User: How can a small protein grip a surface that mixes oily phenylalanines and isoleucines with positively charged lysines? That is the problem at this site on flavodoxin.

Target sequence: MKTAIIFSSKHGTTEKVAGILAENLGKENISLINLKKDKNPDLNAYDSVILGTAIYAGNPIKNIKSFALKNESNLKNKKVGLFICGMDPGKEKQEEQMKASFPDSLMQQAKTKHYLGGEFIFEDMNFFERFIIKKISKAEKSISLIHHENIKKFVEEFKDEENPVET

Starting minibinder: MKLDPFERIMIEYFIEMFEILKERDDKEMVPEPVDFFLDFADDYVIEFPDVNLYDLSFDEREEFFINLIKESEQ

Predicted structure:
Amino acid sequence: MKTAIIFSSKHGTTEKVAGILAENLGKENISLINLKKDKNPDLNAYDSVILGTAIYAGNPIKNIKSFALKNESNLKNKKVGLFICGMDPGKEKQEEQMKASFPDSLMQQAKTKHYLGGEFIFEDMNFFERFIIKKISKAEKSISLIHHENIKKFVEEFKDEENPVET
Amino acid sequence: MKLDPFERIMIEYFIEMFEILKERDDKEMVPEPVDFFLDFADDYVIEFPDVNLYDLSFDEREEFFINLIKESEQ
């Protein structure tokens, strides 16, 4: 079974989390696809798809949702997992952000969907990124709040515990 | 073109940053703000098919951002 993990990030938490998911799912059958580098991947090559996106200053990024809408008919025949990366602690806000980040059809279809946390790494930011962070955030130091328990749940649910191991 | 309130605020921040950079003598020490704007535009699906920002002067880029906001309010 071939799986694509599709995300869009230059160098950030979403790419890091996608890598952790790939390691836990088994790298041999996983393709990491960054939409910043490959705008139109061939979905026919994959039996399963994981879509990952992020929240920026409380506002969901839109390009993964746009990709999902353009490919909705192709995706409905596949196993789907969904994740977002963000820093909000409240469960209600996290649920709102999850619903806003993906088409309703995929939210209903998904085998697993989780908020996987996030991080701010100020040392990796350029002048413009720091300028924007000062305008919209009160973060004062680098922090990592990756939700490893939720990553574990994601992997378990995506593998479908009801399916026997084929050996 | 339609921009939601967050997208408009972010473009206003791009304008402010361009004004700051316009006054600096060390522009070459700062990453190209066009690259960062294009990354943001890709994230939020903001499209401007007839404009190549790399072909514009610093002042023309600022005018482009101002016009983008004005058009989004109509």

Expert: It has to cover the oily groups while leaving charges paired or in water. Binder helix 1 lies against the target's Phe127 to Ile136 stretch, while helix 2 also reaches target Lys36, Lys39 and Asn59 to Asn63. All structures and outcomes here are computed, not measured.

User: Is the Y13K, M17W mutant a weaker or stronger partner?

Expert: Weaker, the prediction suggests. Binder Tyr13 touches target Ile132, Lys135 and Ile136, whereas lysine keeps only Ile132. Binder Trp17 misses target Phe128, which methionine reaches. Poorer hydrophobic coverage is the likely cost.

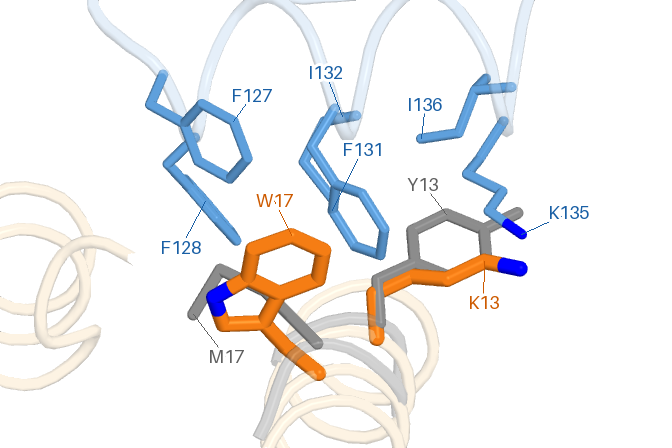
Y13K and M17W near target Phe128, Ile132 and Lys135, with old side chains gray, new ones orange and target residues blue. Throughout, dashed lines are the polar contacts of just the one model drawn; the text goes by what most predictions agree on, which may be fewer bonds.

User: What impact do M10L and F36Y have?

Expert: Predicted binding strength decreases. Binder residue 10 shifts from target Ile132 to Ile136. Binder Tyr36 gains a hydrogen bond to target Asn126 but also leaves Ile132, whose exposure may outweigh the gains.

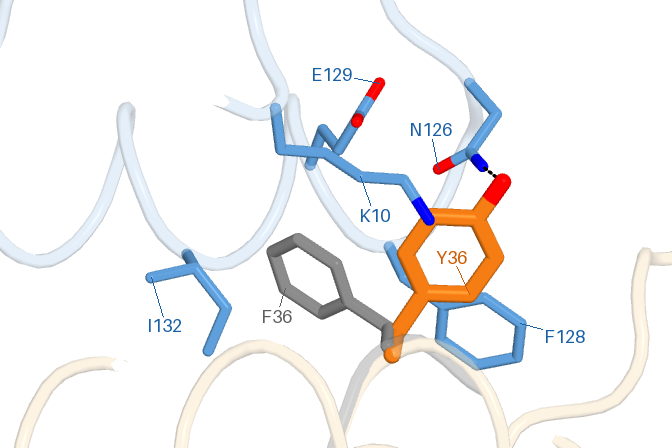
F36Y near target Asn126, Phe128, Glu129 and Ile132.

User: Does the F14M, D39P mutant gain or lose affinity?

Expert: It loses much of its predicted affinity. Binder Phe14 originally touches target Phe128, and binder Asp39 pairs with target Lys36, but the mutant cannot be placed reliably. Proline removes a charge and may distort helix 2.

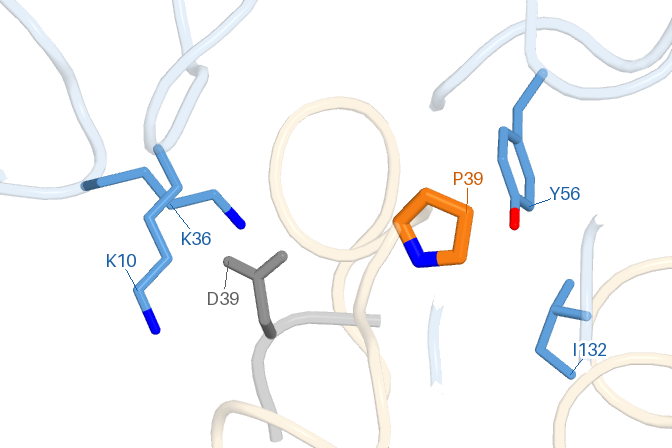
D39P overlaid on the earlier pose, near target Lys10 and Lys36.

User: Suppose Y13I and F14Y go in. Is binding predicted to drop?

Expert: No, it is predicted to stay about level. Binder residue 13 trades target Ile132 and Ile136 for Phe131, while binder residue 14 moves from target Phe128 to Ile132. Coverage seems mainly redistributed, and the start remains the working design.

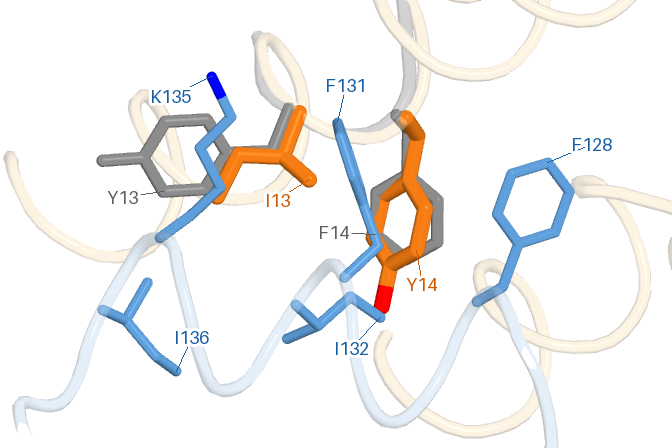
Y13I and F14Y near target Phe128, Phe131 and Ile132.

User: In what direction, if any, would E16D and Y44F move binding?

Expert: Sharply downward, as modelled, with no dependable bound arrangement. The shorter acid may strain binder Glu16's salt bridge to target Lys135. Phenylalanine also lacks the hydroxyl with which binder Tyr44 can bond to target Asn59's backbone.

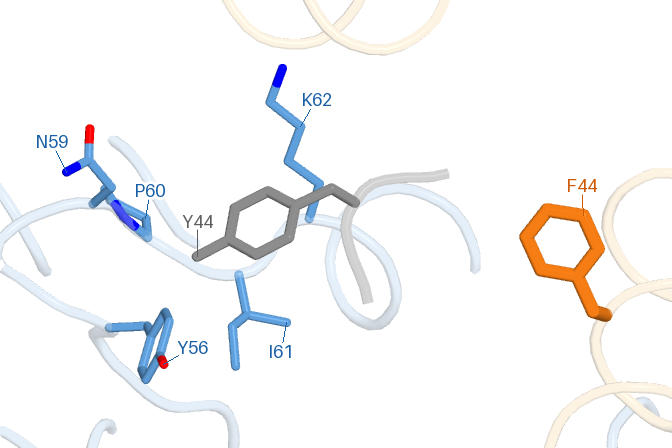
Y44F overlaid on the earlier pose, near target Asn59 to Lys62.

User: Do P33L and F36M make a weaker or stronger partner?

Expert: Stronger, by prediction. In helix 2, binder Pro33 has no lasting contact, but leucine reaches target Phe128, as binder Leu21 and Met29 now do. Binder Met36 keeps phenylalanine's partners. Enclosing that target ring more fully plausibly helps, and both swaps enter the working design.

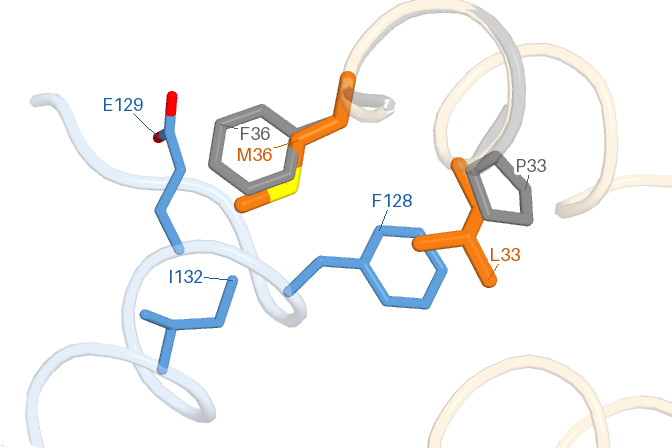
P33L and F36M near target Phe128, Glu129 and Ile132.

User: How do E32F and D42L affect binding strength?

Expert: Computed strength falls steeply. Binder Asp42 bridges to target Lys36 and Lys39, whereas leucine retains only a backbone hydrogen bond to target Asn63. Binder Phe32 forfeits glutamate's hydrogen bond to target Asn126. Oily groups seem ill suited to these polar partners.

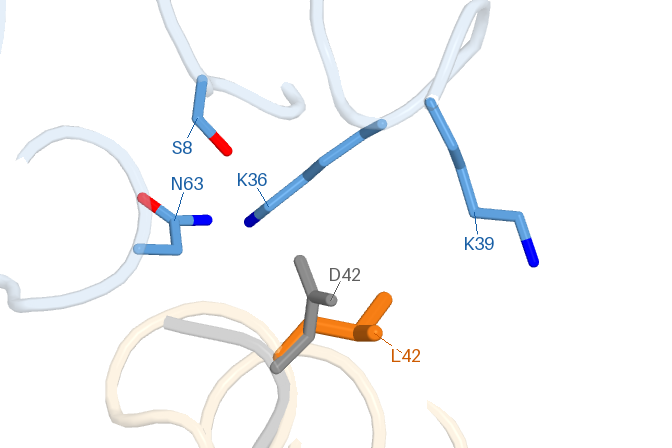
D42L near target Lys36, Lys39 and Asn63.

User: Is affinity gained or lost with E32Y and Y44Q?

Expert: Lost, in the prediction. Binder Tyr32 gives up the bond to target Asn126. Binder Gln44 only grazes target Pro60, Ile61 and Lys62, where tyrosine's broad ring rests, and binder Asp42 loses its bonds to target Asn63.

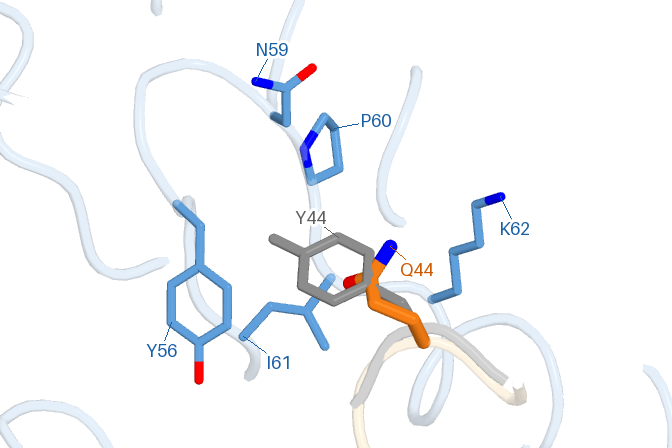
Y44Q near target Asn59 to Lys62.

User: Assume D39E and Y44N are introduced. Should binding drop?

Expert: Yes, it is predicted to drop. Binder Glu39 keeps the charge but loses the salt bridge to target Lys36. Binder Asn44 scarcely reaches target Pro60 to Lys62, and binder Asp42 again releases target Asn63, suggesting that the ring steadies its neighbours.

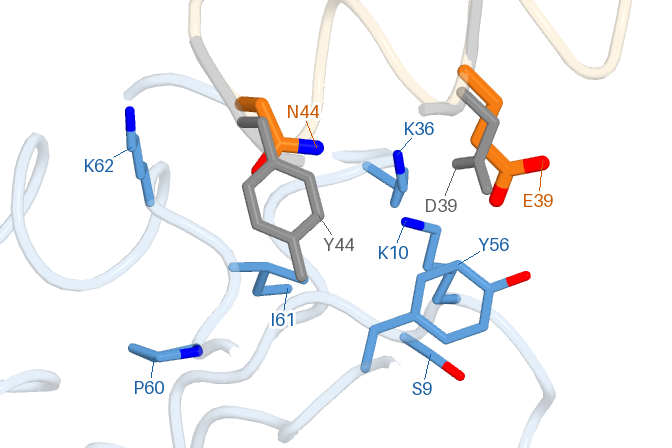
D39E and Y44N near target Lys36 and Pro60 to Lys62.

User: Which way, if any, do E7A and E32I shift binding?

Expert: Downward, as computed. Alanine removes binder Glu7's salt bridge to target Lys62, and binder Ile32 cannot reproduce glutamate's hydrogen bond to target Asn126. Either loss could be responsible.

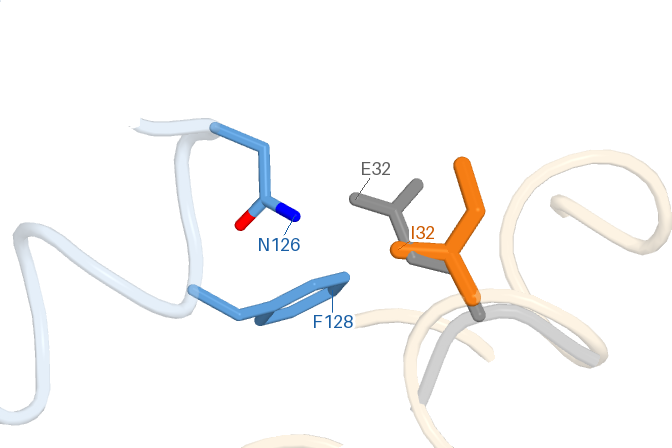
E32I near target Asn126 and Phe128.

User: Is the D43W, V45Q mutant weaker or stronger?

Expert: Far weaker by prediction, and its placement is uncertain. Binder Asp43 normally pairs with target Lys36 and bonds backbone to backbone with target Lys62 and Asn63, which binder Val45 also touches. Bulky tryptophan may prevent that close approach.

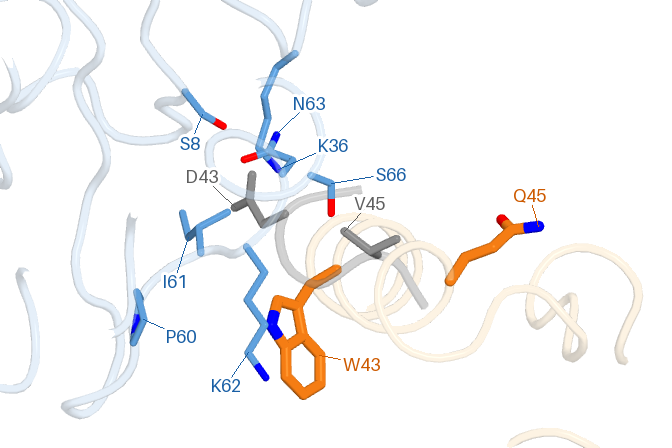
D43W and V45Q near target Lys36, Lys62 and Asn63.

User: What is the impact of Y13I with E32Q?

Expert: Predicted binding strength increases, so both join the working design. Binder Ile13 covers target Phe131, Ile132 and Lys135, where tyrosine meets Lys135 and Ile136. Binder Phe6 and Met10 take over target Ile136. Binder Gln32 stays against target Phe128 without bonding to Asn126, so that bond appears dispensable.

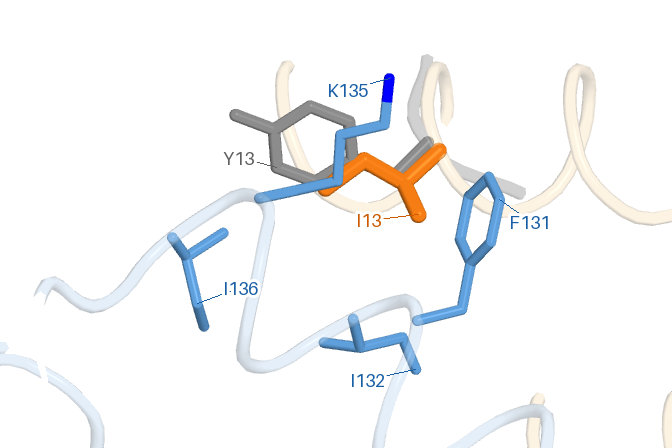
Y13I near target Phe131, Ile132, Lys135 and Ile136.

User: Does F6I with Q32R gain or lose affinity?

Expert: It loses heavily, as modelled. Binder Phe6 spans target Tyr56, Asn59 and Ile136, but the smaller isoleucine reaches only Asn59. Binder Arg32 leaves target Phe128. Both swaps seem to uncover hydrophobic surface.

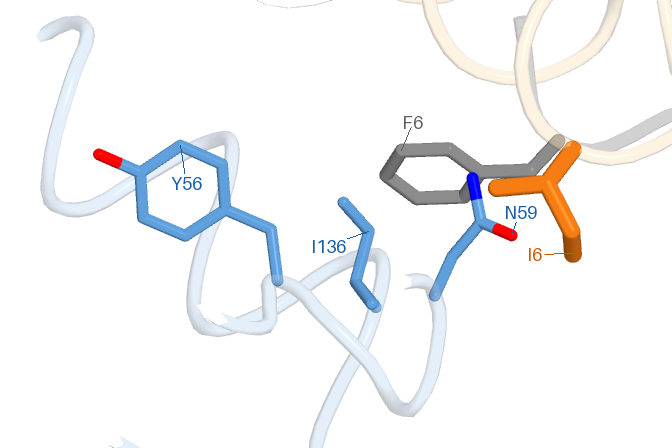
F6I near target Tyr56, Asn59 and Ile136.

User: With M10V and D43Q, is binding expected to drop?

Expert: Yes, a large drop is expected. Binder Val10 seems too short to replace methionine against target Ile132 and Ile136. Neutral binder Gln43 loses both the salt bridge to target Lys36 and the backbone bonds to Lys62 and Asn63.

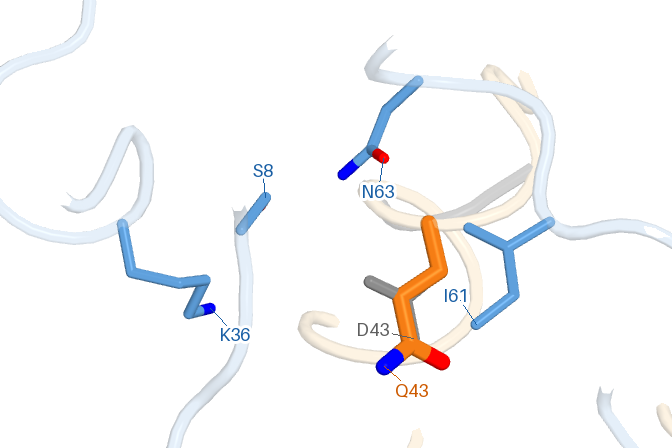
D43Q near target Lys36, Ile61 and Asn63.

User: Where, if anywhere, do F14Y and M17L move binding?

Expert: Upward, in the prediction, and the working design takes both. Binder Tyr14 settles against target Ile132, which phenylalanine only brushes. Binder Leu17 retains methionine's contacts with target Phe128, Phe131 and Ile132, perhaps with less flexibility to surrender.

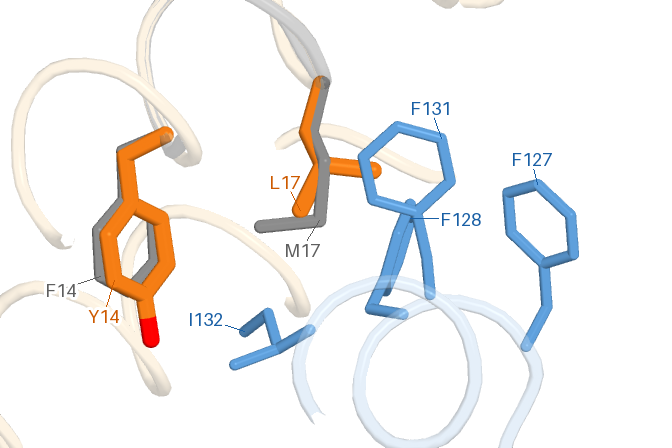
F14Y and M17L near target Phe128, Phe131 and Ile132.

User: Do I20L and L33F give a weaker or stronger partner?

Expert: Much weaker, as computed. Binder residue 20 slips from target Phe131 to Phe127, binder residue 33 stays on target Phe128, and binder Asp42 loses its backbone bond to target Asn63. These modest changes do not readily explain so large a fall.

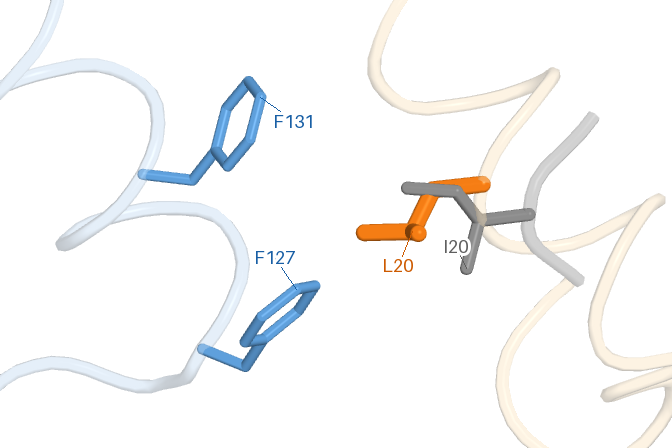
I20L near target Phe127 and Phe131.

User: What do M36F and Y44F do to binding strength?

Expert: Predicted strength decreases. Binder Phe36 adds contact with target Asn126. Binder Phe44 picks up target Tyr56 but loses Pro60 and the hydrogen bond to Asn59's backbone, so the missing hydroxyl may matter.

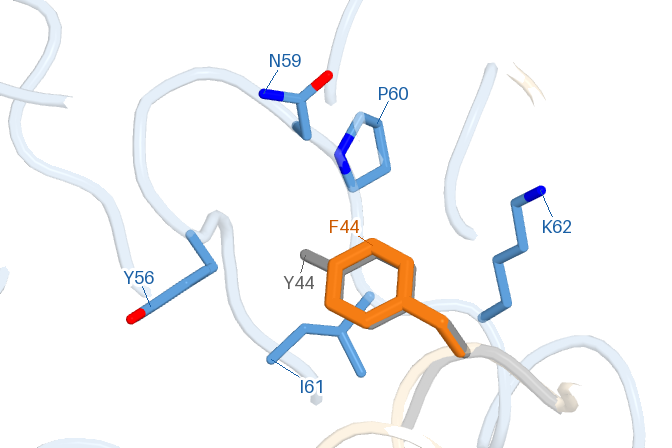
Y44F near target Tyr56 and Asn59 to Lys62.

User: Which design is best overall, and what does this target want?

Expert: The design carrying Y13I, F14Y, M17L, E32Q, P33L and F36M, which is predicted to bind far better than the start.

Final sequence: MKLDPFERIMIEIYIELFEILKERDDKEMVPQLVDMFLDFADDYVIEFPDVNLYDLSFDEREEFFINLIKESEQ

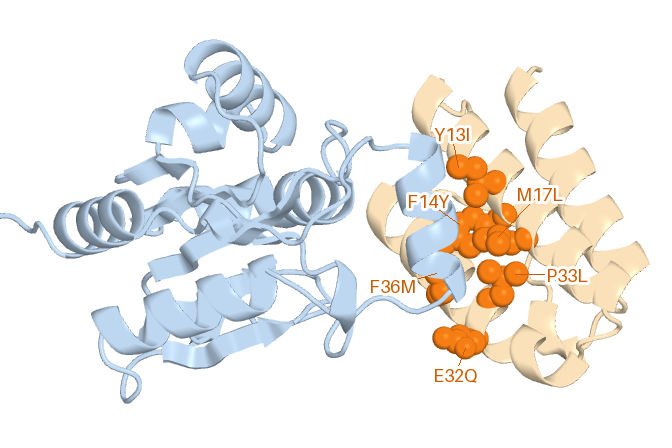
The final complex, with the target pale blue, the binder pale orange and side chains changed from the start as orange spheres.

The swaps come in pairs, so individual roles are inferences. The predictions favor aliphatic side chains at binder positions 13, 17, 33 and 36, plus Tyr14, around target Phe128, Phe131 and Ile132. They also favor keeping binder Phe6's ring, Met10's reach and Ile20's shape, with glutamine at 32.

On the polar side, they favor binder Asp39, Asp42 and Asp43 around target Lys36, and binder Glu7 and Glu16 opposite target Lys62 and Lys135. Binder Tyr44 supplies both a ring and a hydroxyl to the target's Asn59 to Lys62 segment. The predictions disfavor removing or resizing those acids, replacing Tyr44, putting proline at binder position 39, or shortening the side chains at binder positions 6 and 10.